# Nanobody substitutions against a Campylobacter XRE family regulator

The target was an XRE family transcriptional regulator from Campylobacter.

Target sequence: MEMIEFEEVLKKTELTKRDFSGLTGVAYQTIINWGSTNKIPPWVSSWLQNYIKSKSYERVKNEVLDIEGIKGD

Starting nanobody, numbered sequentially along the chain: QVQLVESGGGLVQAGGSLRLSCAASGSTTFILEMGWYRQAPGKQREVVATSPIFGRTKYADSVKGRFTISRDNDKNTVDLQMNNLKPEDTADYYCRAEYFTDGARIEDYWGQGTQVTVSS

Modelled complex:
């Protein structure tokens, strides 16, 4: 995974690098350093794949709750 | 490899309605966005409606209030309900899926298209 692709996926998932840092526990400076080395750990792409899948599930769940008149705001 | 299959196109009178459906099959995990595009003869392909996983649906100005996109993530389908159709809606309609591949890239996949003809 290259840094330009990582940044594009973060944008598409509405995550900042700081959001990614908070969600994964990776230090923010470590994430910034990936940009200078262009060496992103292989687990990052798998993590993003699972993040996308989990948000897809949450979106369907929320739509069902709205249909049944259950609003959790 | 993802395959997209469109259905629901046809001939309809102005003011009528059609519902397009697109089913994604194959390696369907990690779709970031699905949507509908159209191309009239002699024109460039244009966006009609998009449904990203993250963020809100978007519509072309020319179809707002008449078209509704809906997505079923369990079935990996995206539908386009088209109401109050006009002759200018006549086009080939294409389903698109944008997804994050196993090779860590964002790629686009397109269906073969379905023809919609709106007679005056």
């Amino acid at each position: 995974m290259e840094m330009i692709e990582f940044e594009e996926v973060l944008k598409k998932t509405e995550l900042t690098k700081r959001d990614f840092s908070g969600l994964t526990g990776v230090a923010y400076q470590t994430i910034i350093n990936w940009g200078s080395t262009n060496k992103i750990p292989p687990w990052v792409s798998s993590w993003l794949q699972n993040y996308i899948k989990s948000k897809s599930y949450e979106r369907v769940k929320n739509e069902v709750l709205d249909i049944e008149g259950i609003k959790g705001d | 490899q993802v395959q997209l299959v469109e259905s629901g196109g046809g001939l309809v009178q102005a003011g009528g309605s059609l519902r397009l459906s697109c089913a994604a099959s194959g390696s369907t995990t990690f779709i970031l966005e699905m949507g509908w595009y159209r191309q009239a003869p002699g024109k460039q392909r244009e966006v009609v409606a998009t449904s990203p996983i993250f963020g809100r649906t978007k519509y072309a100005d020319s179809v707002k209030g008449r078209f509704t996109i809906s997505r079923d993530n369990d079935k990996n389908t995206v539908d386009l309900q088209m109401n109050n159709l006009k002759p200018e809606d006549t086009a080939d309609y294409y389903c698109r899926a944008e997804y994050f591949t196993d090779g860590a890239r964002i790629e686009d996949y397109w269906g073969q298209g379905t023809q919609v003809t709106v007679s005056s």

All structures and outcomes below are computed predictions, plausible but untested by experiment.

## 1. Phe54Ile

With Phe54Ile in CDR2, the design was predicted to bind about as well as the starting nanobody, which remained the reference. Phenylalanine had rested against target Thr13, Glu14, Tyr51, Ile52 and Lys55. The smaller isoleucine lost Tyr51 and Ile52, while binder Ser51 gained a hydrogen bond to target Arg59, possibly in compensation.

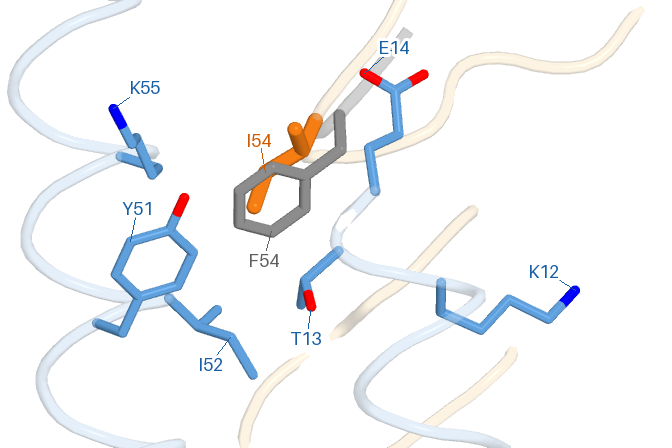
Phe54Ile beside target Thr13, Glu14, Tyr51, Ile52 and Lys55, with the old side chain gray, the new one orange and target residues blue. Only one of the repeated predictions is pictured each time, with dashes for its possible hydrogen bonds; the text follows the consensus of the predictions, so the two can differ.

## 2. Asp102His and Ile106Asn

The CDR3 substitutions Asp102His and Ile106Asn were expected to give a weaker binder and were not kept. Asp102 had only grazed target Gln49, whereas Ile106 had lain against target Glu8 and Val9. Polar asparagine may suit that helical surface poorly, but the design could not be placed reliably.

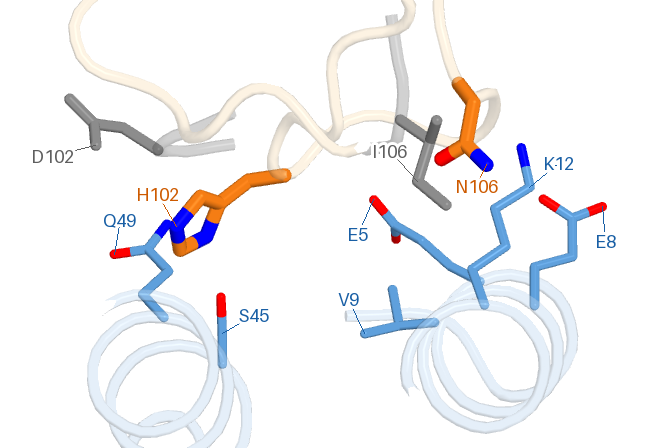
Ile106Asn and Asp102His near target Glu8, Val9 and Gln49.

## 3. Phe30Ile and Phe100Leu

Phe30Ile in CDR1 and Phe100Leu in CDR3 left predicted binding essentially unchanged, and the reference stood. Phe30 had contacted target Gln49 and Lys53, and Phe100 had covered target Met1, Val9, Leu48, Gln49 and Ile52. Both replacements were hydrophobic, but an uncertain pose left their contacts unknown.

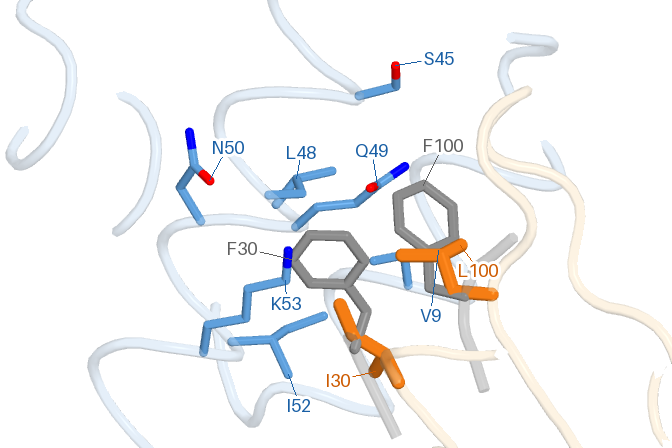
Phe100Leu and Phe30Ile near target Val9, Leu48, Gln49, Ile52 and Lys53.

## 4. Thr29Asp, Phe100Leu and Ala104Gly

Combining Thr29Asp in CDR1 with Phe100Leu and Ala104Gly in CDR3 gave a design predicted to bind much better, and it became the reference. Thr29 had made no steady contact, whereas aspartate formed a salt bridge with target Lys53. Leu100 gave up target Met1, kept Val9, Leu48, Gln49 and Ile52, and added a backbone hydrogen bond to Gln49.

Ala104 had leaned on target Met1, which glycine only brushed, and binder Asp102 gained a backbone hydrogen bond to target Ser45. Smaller side chains may have let CDR3 settle closer to the helix, although no single substitution could be credited.

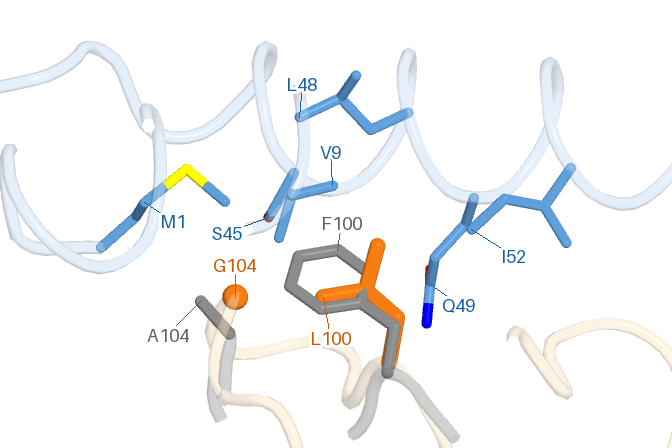
Phe100Leu and Ala104Gly near target Met1, Val9, Ser45, Leu48, Gln49 and Ile52.

## 5. Gly104Thr

Gly104Thr alone was expected to make a much weaker binder and was discarded. Glycine had skimmed target Met1, Glu5 and Ser45. Threonine pressed against Met1, while binder Leu100 lost its contacts with target Leu48 and Gln49, including the hydrogen bond. The added bulk probably displaced the loop.

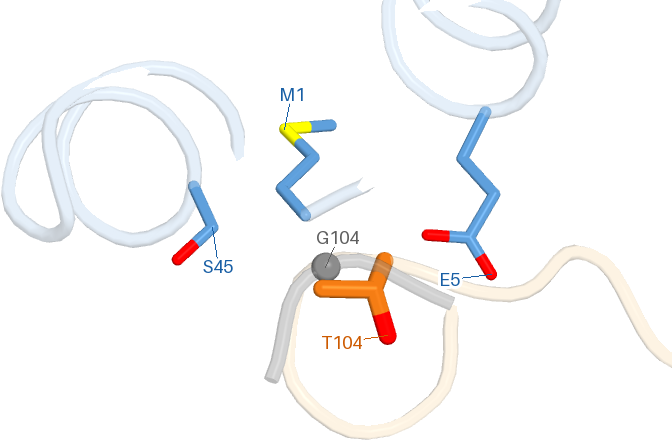
Gly104Thr beside target Met1, Glu5 and Ser45.

## 6. Asp29Gly, Gly103Phe and Arg105Leu

The design carrying Asp29Gly, Gly103Phe and Arg105Leu was predicted to bind far worse and was set aside. It removed the carboxylate paired with target Lys53, put a ring where glycine had lain near target Met1 and Ser45, and replaced an arginine touching target Glu5. Lost charge attraction or crowding could have contributed, but no dependable pose emerged.

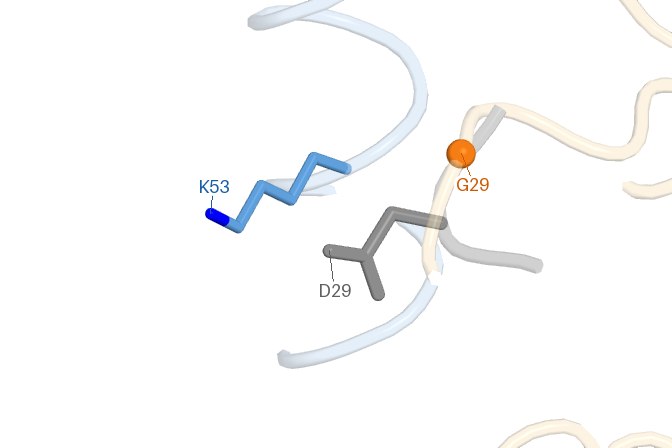
Asp29Gly near target Lys53, with the variant laid onto the earlier design's pose.

## 7. Phe54Val and Gly104Asn

Phe54Val with Gly104Asn was also expected to be a much weaker binder, so the reference was retained. Val54 no longer reached target Tyr51 or Ile52. Asn104 contacted target Met1 and hydrogen-bonded to Ser45, but binder Leu100 lost target Leu48, as it had with Thr104. Binder Phe30 and Ile53 also lost target Lys53 and Arg59, respectively. The new hydrogen bond apparently could not offset the poorer fit.

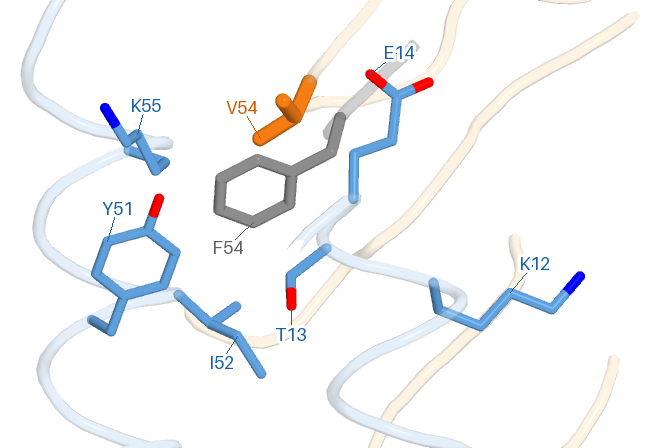
Phe54Val near target Thr13, Glu14, Tyr51, Ile52 and Lys55.

## 8. Ile31Leu and Phe54Leu

Ile31Leu in CDR1 and Phe54Leu yielded a design predicted to bind worse, and neither was kept. Position 31 made only slight contact with target Ile52 before and after. Leu54 retained target Thr13 and Lys55 but lost Glu14, Tyr51 and Ile52. Binder Leu32 also shifted from target Ile52 to Val9, so reduced coverage of Ile52 was one possible cause.

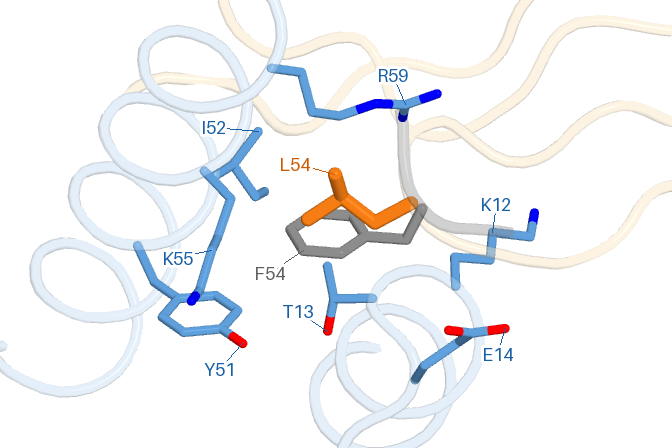
Phe54Leu near target Thr13, Glu14, Tyr51, Ile52 and Lys55.

## 9. Phe30Trp and Gly104Leu

Predicted binding was far worse with Phe30Trp and Gly104Leu, which were dropped. Tryptophan enlarged the ring that had faced target Gln49 and Lys53, and leucine added bulk where glycine had approached target Met1, Glu5 and Ser45. The pose was unreliable, but the result matched those of the other enlargements of Gly104.

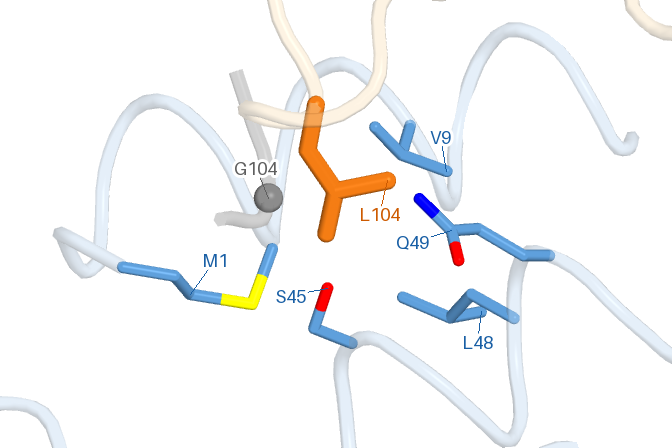
Gly104Leu near target Met1, Val9, Ser45, Leu48 and Gln49.

## 10. Phe30Leu and Leu100Gly

Phe30Leu and Leu100Gly produced what was expected to be a much weaker binder, leaving the reference in place. Position 30 stayed hydrophobic, but glycine removed the side chain that had covered target Val9, Leu48, Gln49 and Ile52. Uncovering this largely nonpolar patch was a likely cause, though no trustworthy pose was available to confirm it.

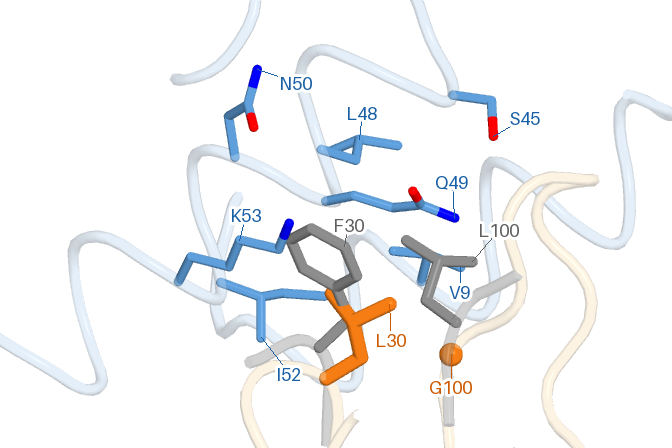
Leu100Gly and Phe30Leu near target Val9, Leu48, Gln49, Ile52 and Lys53.

## 11. Leu32Thr, Pro52Tyr and Glu98Ile

Together, Leu32Thr, Pro52Tyr and Glu98Ile, one in each CDR, were predicted to make binding much worse and were not adopted. Leu32 had lain against target Lys12 and Ile52, Pro52 had grazed target Arg59, and Glu98 had formed a salt bridge with Lys12. The lysine thus stood to lose both a hydrophobic and an acidic partner, although the new arrangement could not be resolved.

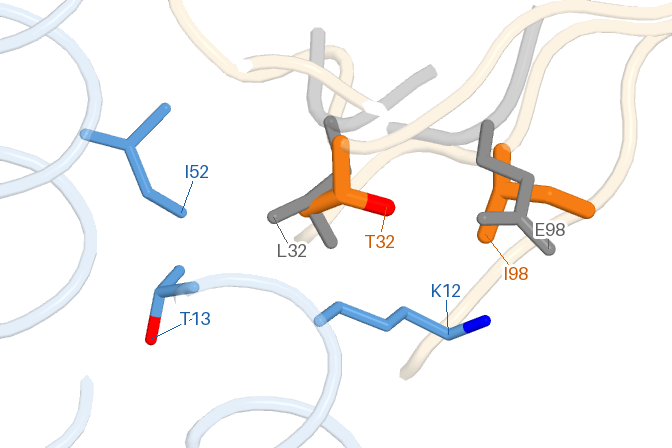
Leu32Thr and Glu98Ile near target Lys12, Thr13 and Ile52.

## 12. Phe54Val and Arg105Gly

With Phe54Val and Arg105Gly, the design was expected to bind comparably to the reference, which stayed. Valine again lost target Tyr51 and Ile52. Gly105 scarcely reached target Glu5, but binder Ile106 picked up that contact. The tolerance of valine here suggested that Asn104 was the main liability in design 7.

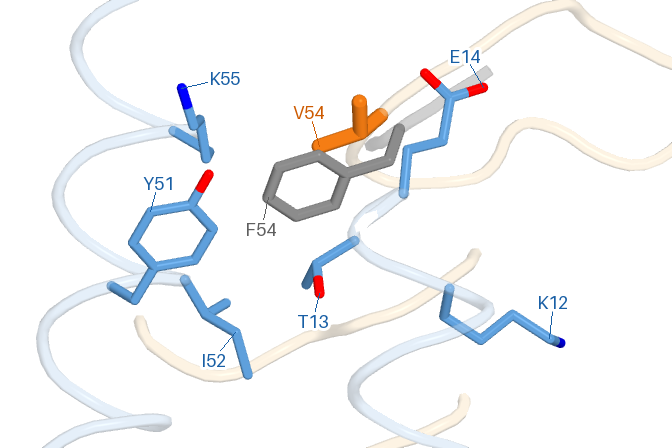
Phe54Val beside target Thr13, Glu14, Tyr51, Ile52 and Lys55.

## 13. Phe30Pro and Gly103Ser

The design with Phe30Pro and Gly103Ser was predicted to bind better and became the reference. Proline kept target Gln49 and exchanged Lys53 for Ile52. Binder Asp29 traded its Lys53 salt bridge for a hydrogen bond to Gln49, while the backbone of binder Thr28 hydrogen-bonded to Lys53. Ser103, like glycine, only brushed target Met1 and Ser45. Proline may have reshaped CDR1 favorably, but its effect was not isolated.

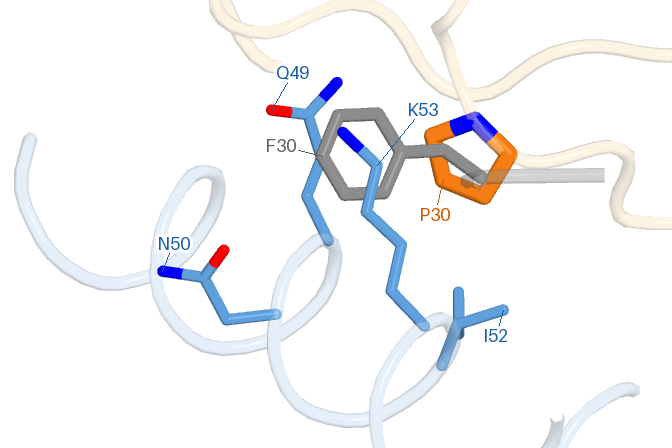
Phe30Pro near target Gln49, Ile52 and Lys53.

## 14. Pro52Gly, Ile53Thr and Phe54Asp

The CDR2 substitutions Pro52Gly, Ile53Thr and Phe54Asp were expected to give a weaker binder and were rejected. In the new reference, Pro52 rested on target Lys12, and Phe54 made a backbone-to-backbone hydrogen bond with that lysine while contacting target Thr13, Glu14, Ile52, Lys55, Ser56 and Arg59.

Gly52 and Asp54 lost these interactions, and the aspartate sat near the like-charged Glu14. Thr53 gained firmer contact with target Ile52, and binder Arg56 paired with Glu14, but these gains apparently fell short.

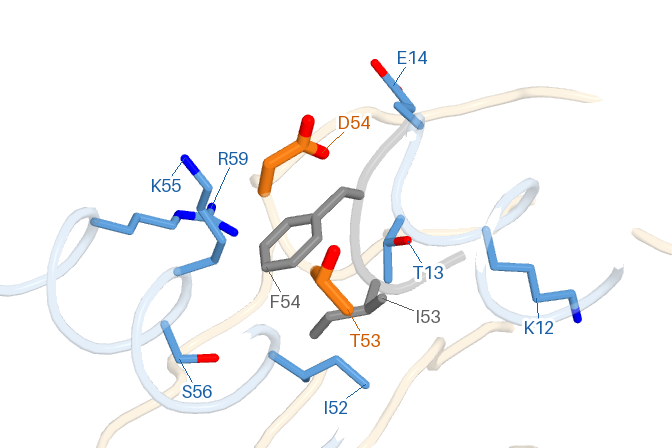
Phe54Asp and Ile53Thr near target Lys12, Thr13, Glu14, Ile52, Lys55 and Arg59.

## 15. Glu33Gln and Ile106Lys

Glu33Gln in CDR1 with Ile106Lys was predicted to bind worse, and the reference was unchanged. Neutral Gln33 still touched target Lys12 but lost the salt bridge to it. Lys106 exchanged isoleucine's packing against target Glu5, Glu8 and Val9 for a salt bridge with Glu8, bringing positive charge near Lys12. Both substitutions probably made that lysine's surroundings less favorable.

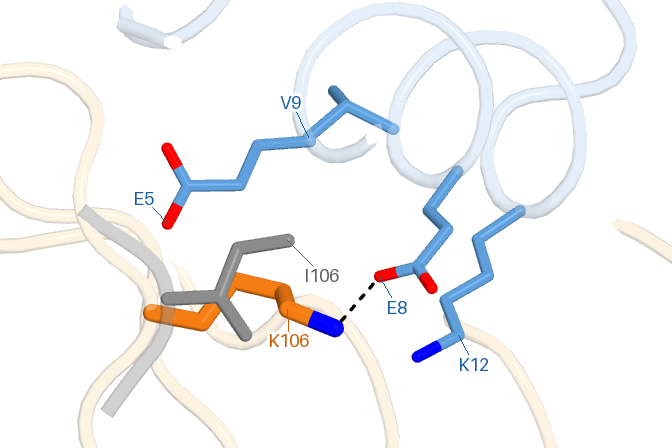
Ile106Lys near target Glu5, Glu8, Val9 and Lys12.

## 16. Ile53Val

Ile53Val in CDR2 was expected to give a stronger binder and was kept. Both side chains made only light contact with target Lys12, Thr13, Ile52, Ser56 and Arg59, so the contacts did not explain the gain.

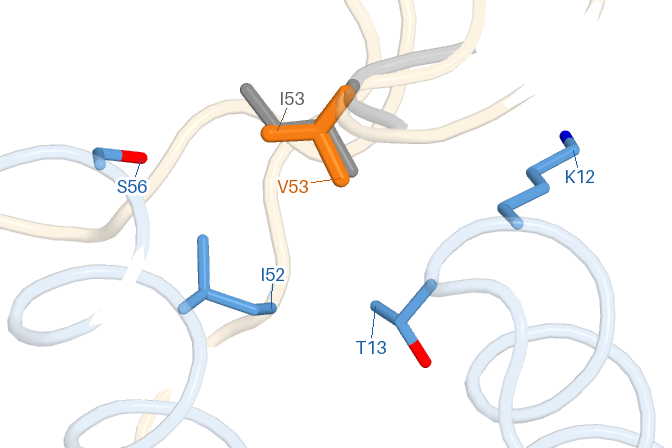
Ile53Val near target Lys12, Thr13, Ile52 and Ser56.

## Final design and target preferences

Design 16 was the best overall, carrying Thr29Asp, Phe30Pro, Ile53Val, Phe100Leu, Gly103Ser and Ala104Gly. It had a confidently modelled interface and was predicted to bind much better than the starting nanobody.

Final sequence: QVQLVESGGGLVQAGGSLRLSCAASGSTDPILEMGWYRQAPGKQREVVATSPVFGRTKYADSVKGRFTISRDNDKNTVDLQMNNLKPEDTADYYCRAEYLTDSGRIEDYWGQGTQVTVSS

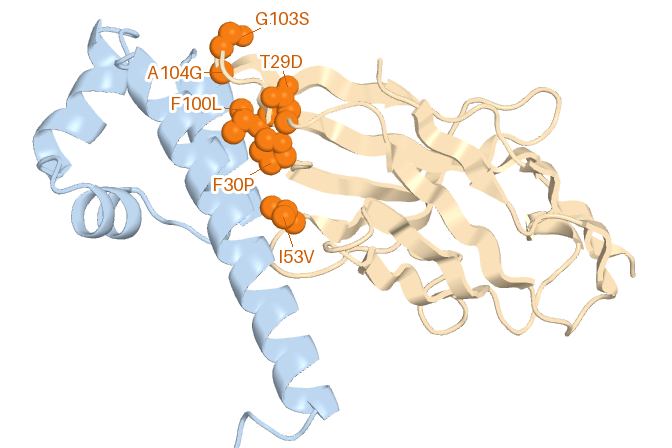
The final complex, with the target pale blue, the binder pale orange and side chains that differ from the start shown as orange spheres.

The predictions favored hydrophobic coverage of the target's helices, with binder Leu100 against Val9, Leu48 and Gln49, and binder Ile106 against Glu5, Glu8 and Val9. Target Lys12 was flanked by binder Leu32 and Pro52 and paired with acidic Glu33 and Glu98. Binder Phe54 spanned the surface from target Thr13 to Arg59, although isoleucine and valine were tolerated in earlier designs.

Compact residues were favored nearby: Pro30 beside the hydrogen-bonding Asp29, valine at 53 and especially glycine at 104, which appeared to let the CDR3 backbone reach target Ser45 and Gln49. Enlarging Gly104 was the clearest change to avoid. On evidence from combined substitutions, the predictions also disfavored removing the side chain at 100, placing polar or charged residues at 54 or 106, and neutralizing the acidic partners of target Lys12.